# Designing a minibinder for a basic surface of endonuclease I

How does a small protein hold on to a surface crowded with lysine and arginine? This site on endonuclease I from Alphaproteobacteria mixes those flexible, positively charged side chains with a glutamate and small nonpolar patches. Charged groups are comfortable in water, so a binder has to compensate for the water it displaces.

Target sequence: MASTSKPRRKAVTWRSGLEEANMRDLDERGVPYRYEEVKVRYHKPATDHTYTPDLILKNGIIVETKGIFDVDDRKKHELIKAQHPGLDIRFVFSRSKSPIRKGSKTTYADWCTKRSIPFADKLIPQSWVDEPNDPSRHKALANAAA

Starting binder, 89 residues: NERNLPILALYQFMNAIEPDDKDEDAASVLLAALAGKPVPREKIRQSFRVLHEKGKSNPEAAAHFREMAAELRRQGRTELAELAEEAMQ

Every structure and every effect on binding described here comes from computer prediction, and none is measured. Each step alters the parent sequence, meaning the best design so far, and is compared with it.

## Step 1: D20T and D21P

The binder's loop residue Asp20 grazes target Arg101. Its neighbour Asp21, in helix 2, forms a salt bridge with that arginine and hydrogen bonds with target Ser104 and Thr106. What happens when they become threonine and proline?

Prediction: The variant scores far below the parent sequence, with no reliable placement on the target. Losing the Asp21 network is a plausible cause, but the two substitutions cannot be judged separately.

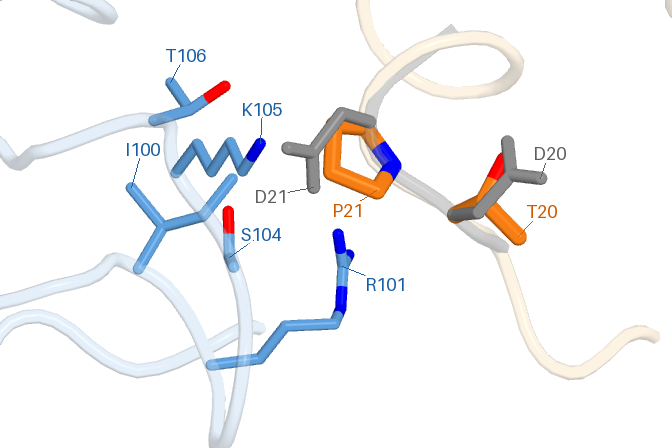
D20T and D21P overlaid on the parent pose, with old side chains gray, new ones orange, and target Ile100, Arg101, Ser104, Lys105 and Thr106 blue. Only one of the repeated predictions is pictured each time, with dashes for its possible hydrogen bonds; the discussion ignores those that don't recur across predictions.

## Step 2: D20A

What if binder Asp20, with its glancing contact to target Arg101, is the only residue changed, this time to alanine?

Prediction: It scores far below the parent sequence, and the binding geometry becomes uncertain. So slight a contact hardly explains this. In this sequence, the loop may depend on the aspartate's charge or its influence on backbone shape.

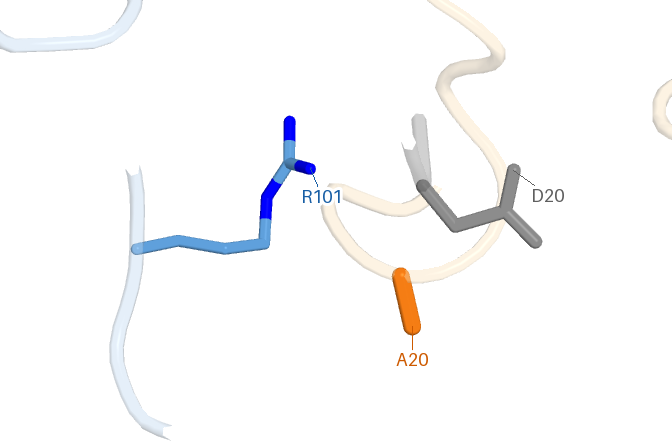
D20A overlaid on the parent pose beside target Arg101.

## Step 3: N1D and D20Q

Binder Asn1 has no lasting target contact, and Asp20 only brushes target Arg101. How do aspartate and glutamine fare in their places?

Prediction: Together they score far below the parent sequence and yield no dependable complex. Net charge is preserved, so the location of a charge may matter, though neither substitution is isolated.

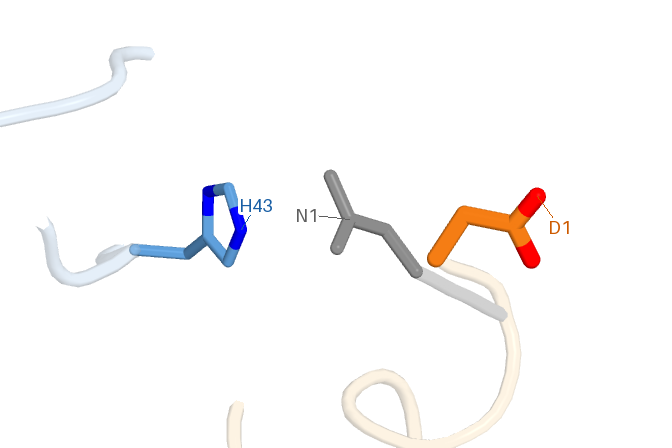
N1D superimposed on the parent pose, with target His43.

## Step 4: V29T

Val29, in binder helix 2, makes no regular contact with the target. Does threonine, similar in shape but polar, make a difference?

Prediction: The design scores about level with the parent sequence, and valine stays. Thr29 finds no target partner either, which probably explains the indifference.

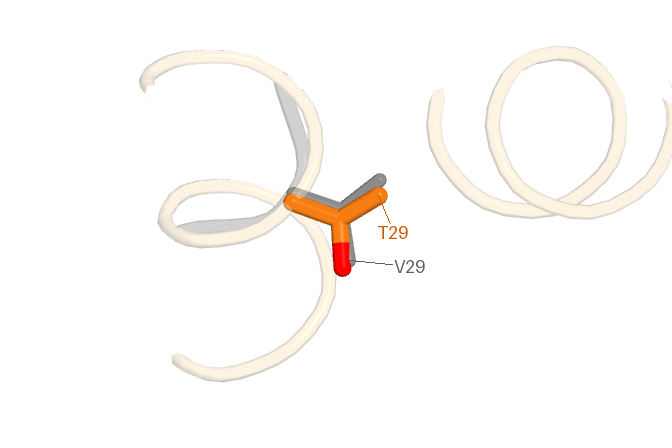
V29T, with no target residue near enough to show.

## Step 5: K22D

Lys22, also in binder helix 2, has no consistent partner on the target. What does reversing its charge do?

Prediction: This variant scores above the parent sequence, so K22D is carried forward. Asp22 makes no lasting contact either. The gain may come from longer-range electrostatics, since an acid replaces a base on a helix that faces a positive surface.

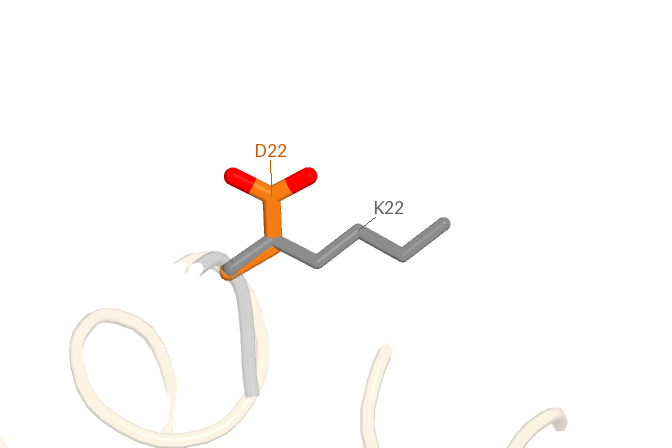
K22D, with no target residue within drawing range.

## Step 6: Y11M

Tyr11, in binder helix 1, nestles among target Lys44, Pro45, Lys75 and Leu79. What follows from putting methionine there?

Prediction: Methionine scores far below the parent sequence, and the binder cannot be placed with confidence. A thin, flexible chain probably cannot match the broad ring against proline, leucine and the hydrocarbon stems of the lysines.

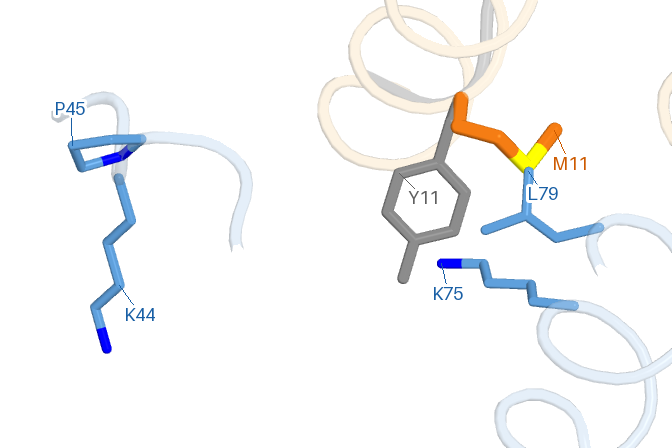
Y11M among target Lys44, Pro45, Lys75 and Leu79.

## Step 7: D20P and A35G

Binder Asp20 skims target Arg101, while Ala35 in helix 2 rests against target Ala82. How does the binder respond to proline and glycine at these positions?

Prediction: The pair scores far below the parent sequence, leaving no trustworthy pose. Proline could constrain the loop, and glycine could loosen the helix while removing a methyl contact. Either or both may be responsible.

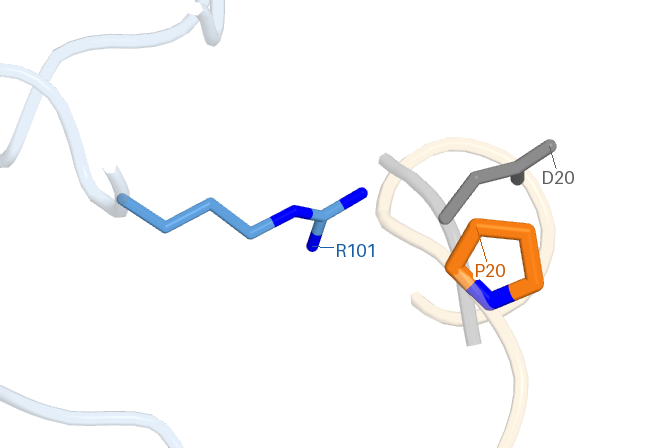
D20P near target Arg101.

## Step 8: N4Y and D21E

Asn4 in binder helix 1 leans on target Gln83, and binder Asp21 links target Arg101, Ser104 and Thr106. What comes of an aromatic ring at the first position and a longer acid at the second?

Prediction: The result scores far below the parent sequence, without a well-defined complex. Glutamate may overshoot the hydrogen bonds that aspartate makes, but the bulky tyrosine could also be the cause.

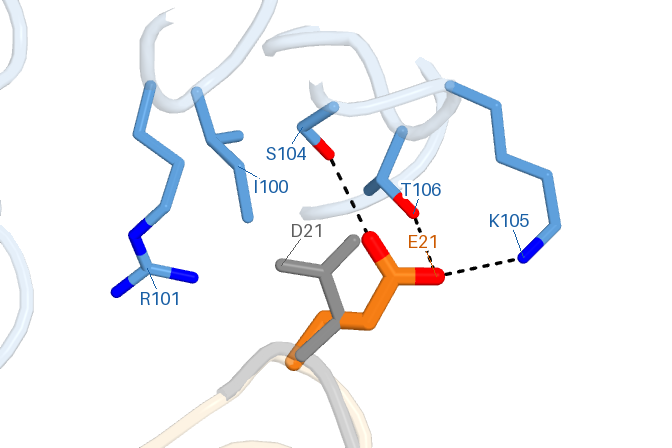
D21E with target Ile100, Arg101, Ser104, Lys105 and Thr106.

## Step 9: A35L

Binder Ala35 meets target Ala82 in a small nonpolar contact. How does the larger leucine do here?

Prediction: Leucine scores far below the parent sequence, and its contacts cannot be assigned reliably. The helices may approach too closely here to admit a branched side chain.

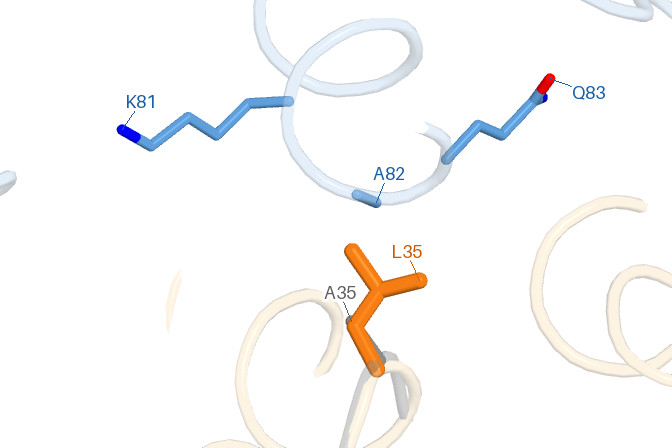
A35L overlaid on the parent pose by target Lys81, Ala82 and Gln83.

## Step 10: D25S

Asp25, in binder helix 2, lies against target Lys114 and forms salt bridges with it and Arg115. What is the effect of serine?

Prediction: The variant scores far below the parent sequence and has no settled position on the target. A short, neutral hydroxyl is probably a poor replacement for a carboxylate shared between positive groups.

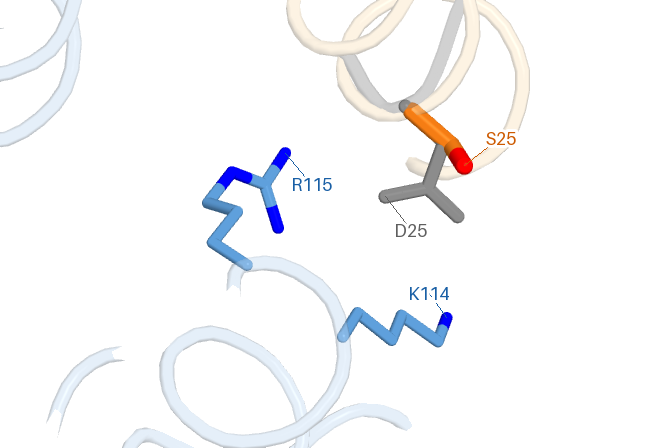
D25S superimposed on the parent pose, with target Lys114 and Arg115.

## Step 11: N15S

From binder helix 1, Asn15 makes a hydrogen bond to target Lys75. Serine can also accept hydrogen bonds, so how does it compare?

Prediction: It scores far below the parent sequence, with no convincing bound arrangement. Serine may simply be too short to reach the lysine.

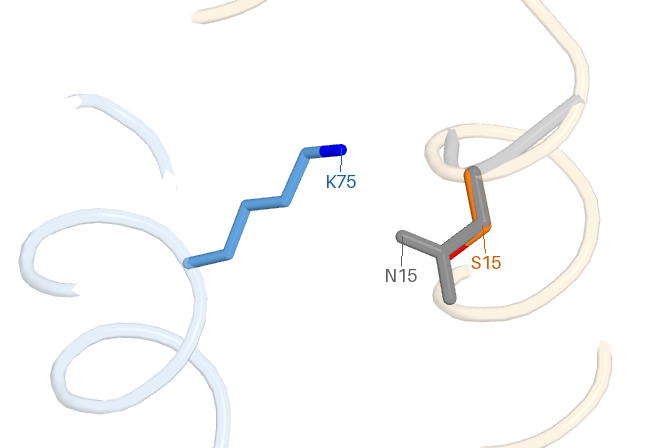
N15S overlaid on the parent pose next to target Lys75.

## Step 12: E2D and D20A

Glu2 in binder helix 1 has no persistent target contact, and binder Asp20 lightly touches target Arg101. What happens with aspartate at position 2 and alanine at position 20?

Prediction: The combination scores above the parent sequence, and both substitutions are kept. Asp2 has no regular partner and Ala20 still grazes Arg101, so contacts do not explain the gain. D20A alone is very costly in step 2, but Asp2 and Asp22 are now present. Perhaps Asp22 supplies the local charge that Asp20 gives up, although neither new substitution can be credited alone.

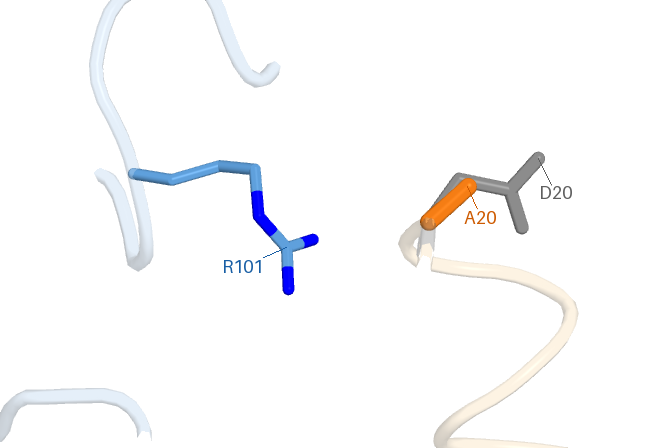
D20A beside target Arg101.

## Step 13: M14Q

Met14, in binder helix 1, makes only marginal contact with target Lys75. How does glutamine, similar in length but polar, perform?

Prediction: Glutamine scores below the parent sequence. It still brushes Lys75, but the backbone hydrogen bond between binder Pro19 and target Arg101 disappears. Methionine may therefore help to position the nearby loop.

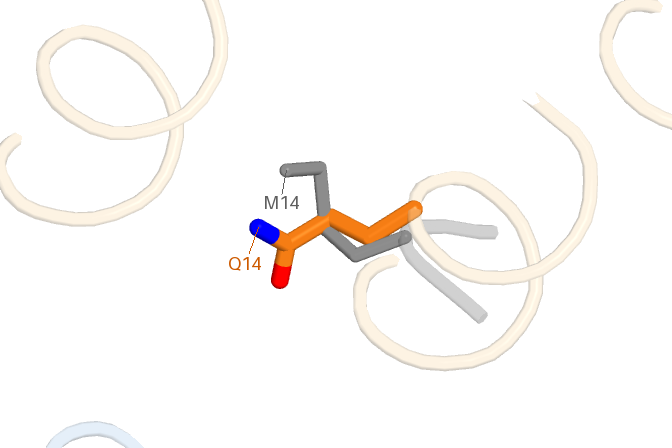
M14Q, with no target residue drawn.

## Step 14: D21Q

Binder Asp21 sits against target Ile100 while bonding to Arg101, Ser104 and Thr106. What does a neutral amide do in its place?

Prediction: This design scores far below the parent sequence, and no reliable pose emerges. As a lone substitution, it suggests that aspartate's charge, its short reach, or both suit this target loop.

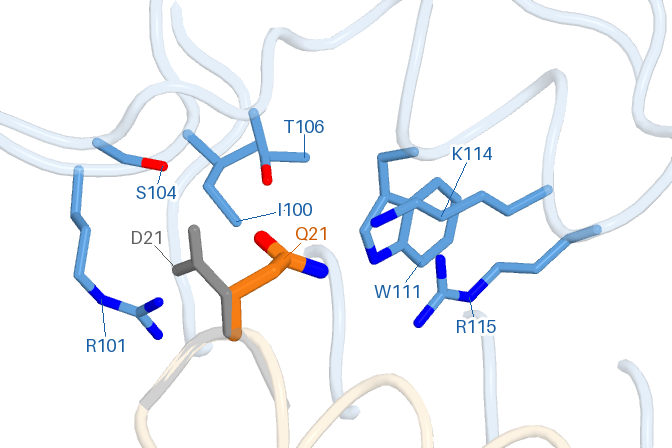
D21Q overlaid on the parent pose, with target residues including Ile100, Arg101, Ser104 and Thr106.

## Step 15: L31Y

Leu31, in binder helix 2, lies across target Glu78 and Ala82. What changes with tyrosine?

Prediction: Tyrosine scores above the parent sequence and is carried forward. It touches the same target residues. Its ring may cover the nonpolar patch while its hydroxyl suits the polar surroundings.

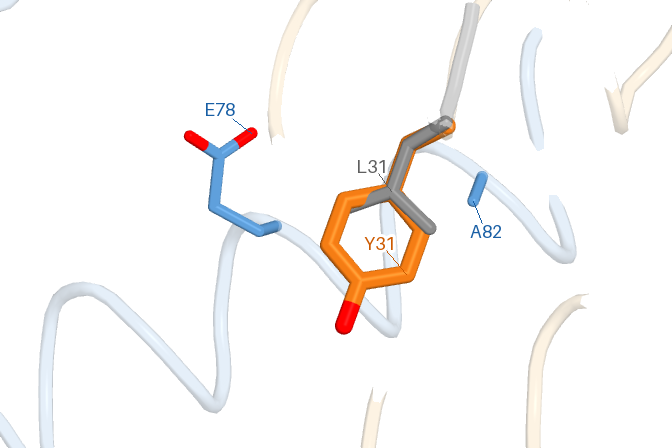
L31Y against target Glu78 and Ala82.

## Step 16: N15Q

Binder Asn15 offers its amide to target Lys75 in a hydrogen bond. What if the side chain grows by one carbon?

Prediction: The variant scores about the same as the parent sequence, which keeps asparagine. Gln15 preserves the bond to Lys75, suggesting that either amide has the reach that serine lacks.

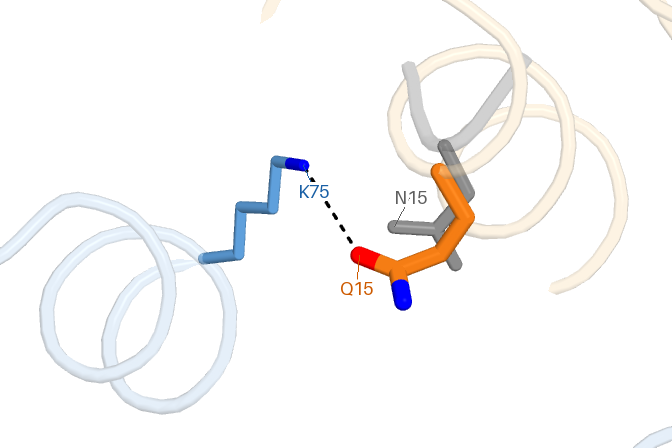
N15Q next to target Lys75.

## Step 17: D21L

Binder Asp21 touches the nonpolar Ile100 of the target as well as bonding to Arg101, Ser104 and Thr106. How does leucine, similarly branched but hydrophobic, fare?

Prediction: It scores far below the parent sequence. Leu21 rests against Ile100 and Arg101, but the salt bridge and hydrogen bonds are gone. Nonpolar contact apparently cannot make up for them.

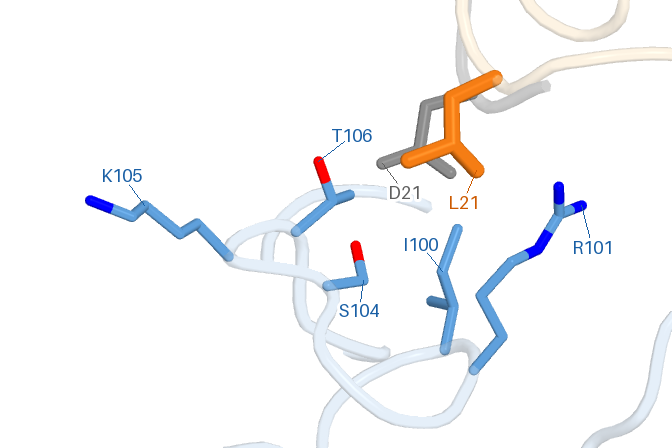
D21L with target Ile100, Arg101, Ser104, Lys105 and Thr106.

## Step 18: Y31F

Binder Tyr31 covers target Glu78 and Ala82. What happens when only its hydroxyl is removed?

Prediction: Phenylalanine scores below the parent sequence while touching the same residues. The hydroxyl thus seems useful, perhaps by keeping the ring's edge compatible with water, though no hydrogen bond from it to the target is modelled.

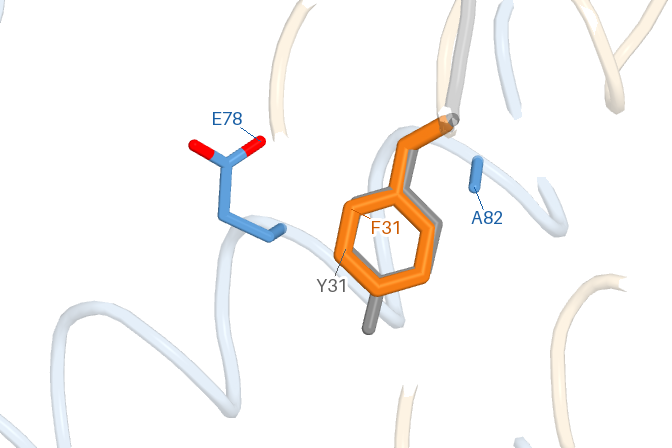
Y31F beside target Glu78 and Ala82.

## Step 19: Y11V

The ring of binder Tyr11 contacts target Lys44, Pro45, Lys75 and Leu79. How does a compact valine compare?

Prediction: Valine scores far below the parent sequence, with no dependable placement. Taken with the methionine result, this suggests that the position needs tyrosine's size and shape, beyond simple hydrophobicity.

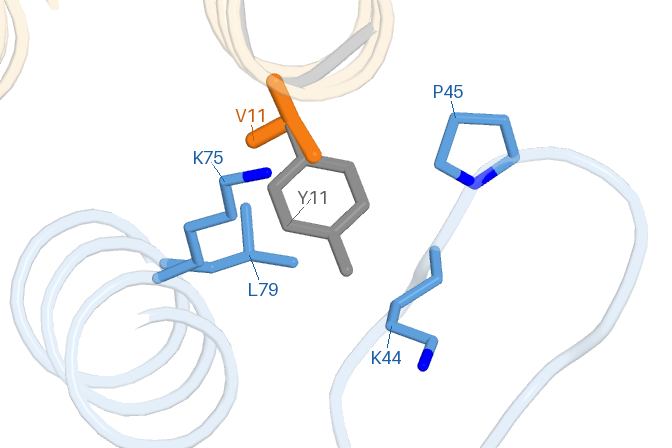
Y11V overlaid on the parent pose among target Lys44, Pro45, Lys75 and Leu79.

## The design with E2D, D20A, K22D and L31Y

The best design overall is the one from step 15: NDRNLPILALYQFMNAIEPADDDEDAASVLYAALAGKPVPREKIRQSFRVLHEKGKSNPEAAAHFREMAAELRRQGRTELAELAEEAMQ

It scores far above the starting binder, and its predicted interface is confident. Of its substituted residues, only Tyr31 makes substantial contact with the target.

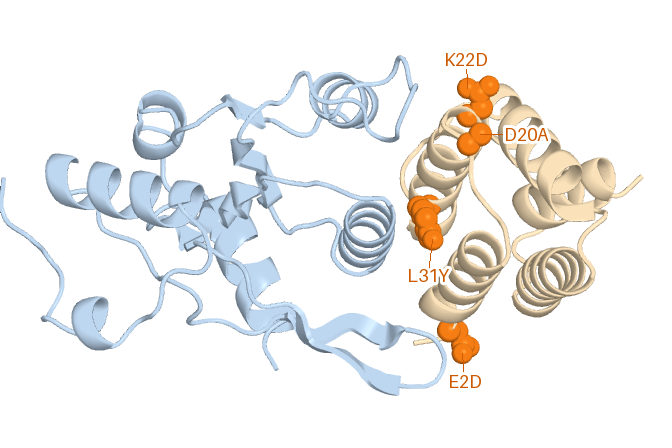
The final complex, with the target pale blue, the binder pale orange, and the side chains from E2D, D20A, K22D and L31Y as orange spheres.

## What does this target want from a binder?

The predictions favor an acidic helix 2. Binder Asp21 engages target Arg101, Ser104 and Thr106, and binder Asp25 pairs with target Lys114 and Arg115. Binder Glu24, never varied, bridges to target Arg74 and Arg101. Aspartate is also preferred to lysine at binder position 22, even without direct contact.

Elsewhere on the binder, they favor tyrosine at 11 for the patch around target Pro45 and Leu79, and an amide at 15 for target Lys75. Tyrosine at binder position 31 and a small alanine at 35 suit the surface around target Ala82, and methionine is preferred to glutamine at binder position 14.

The predictions argue against neutralizing binder Asp21 or Asp25, removing the ring at 11, shortening residue 15, enlarging residue 35 or dropping the hydroxyl at 31. Position 20 depends on context: alanine there is favored only in the company of Asp2 and Asp22, so a substitution is best judged within the sequence that carries it.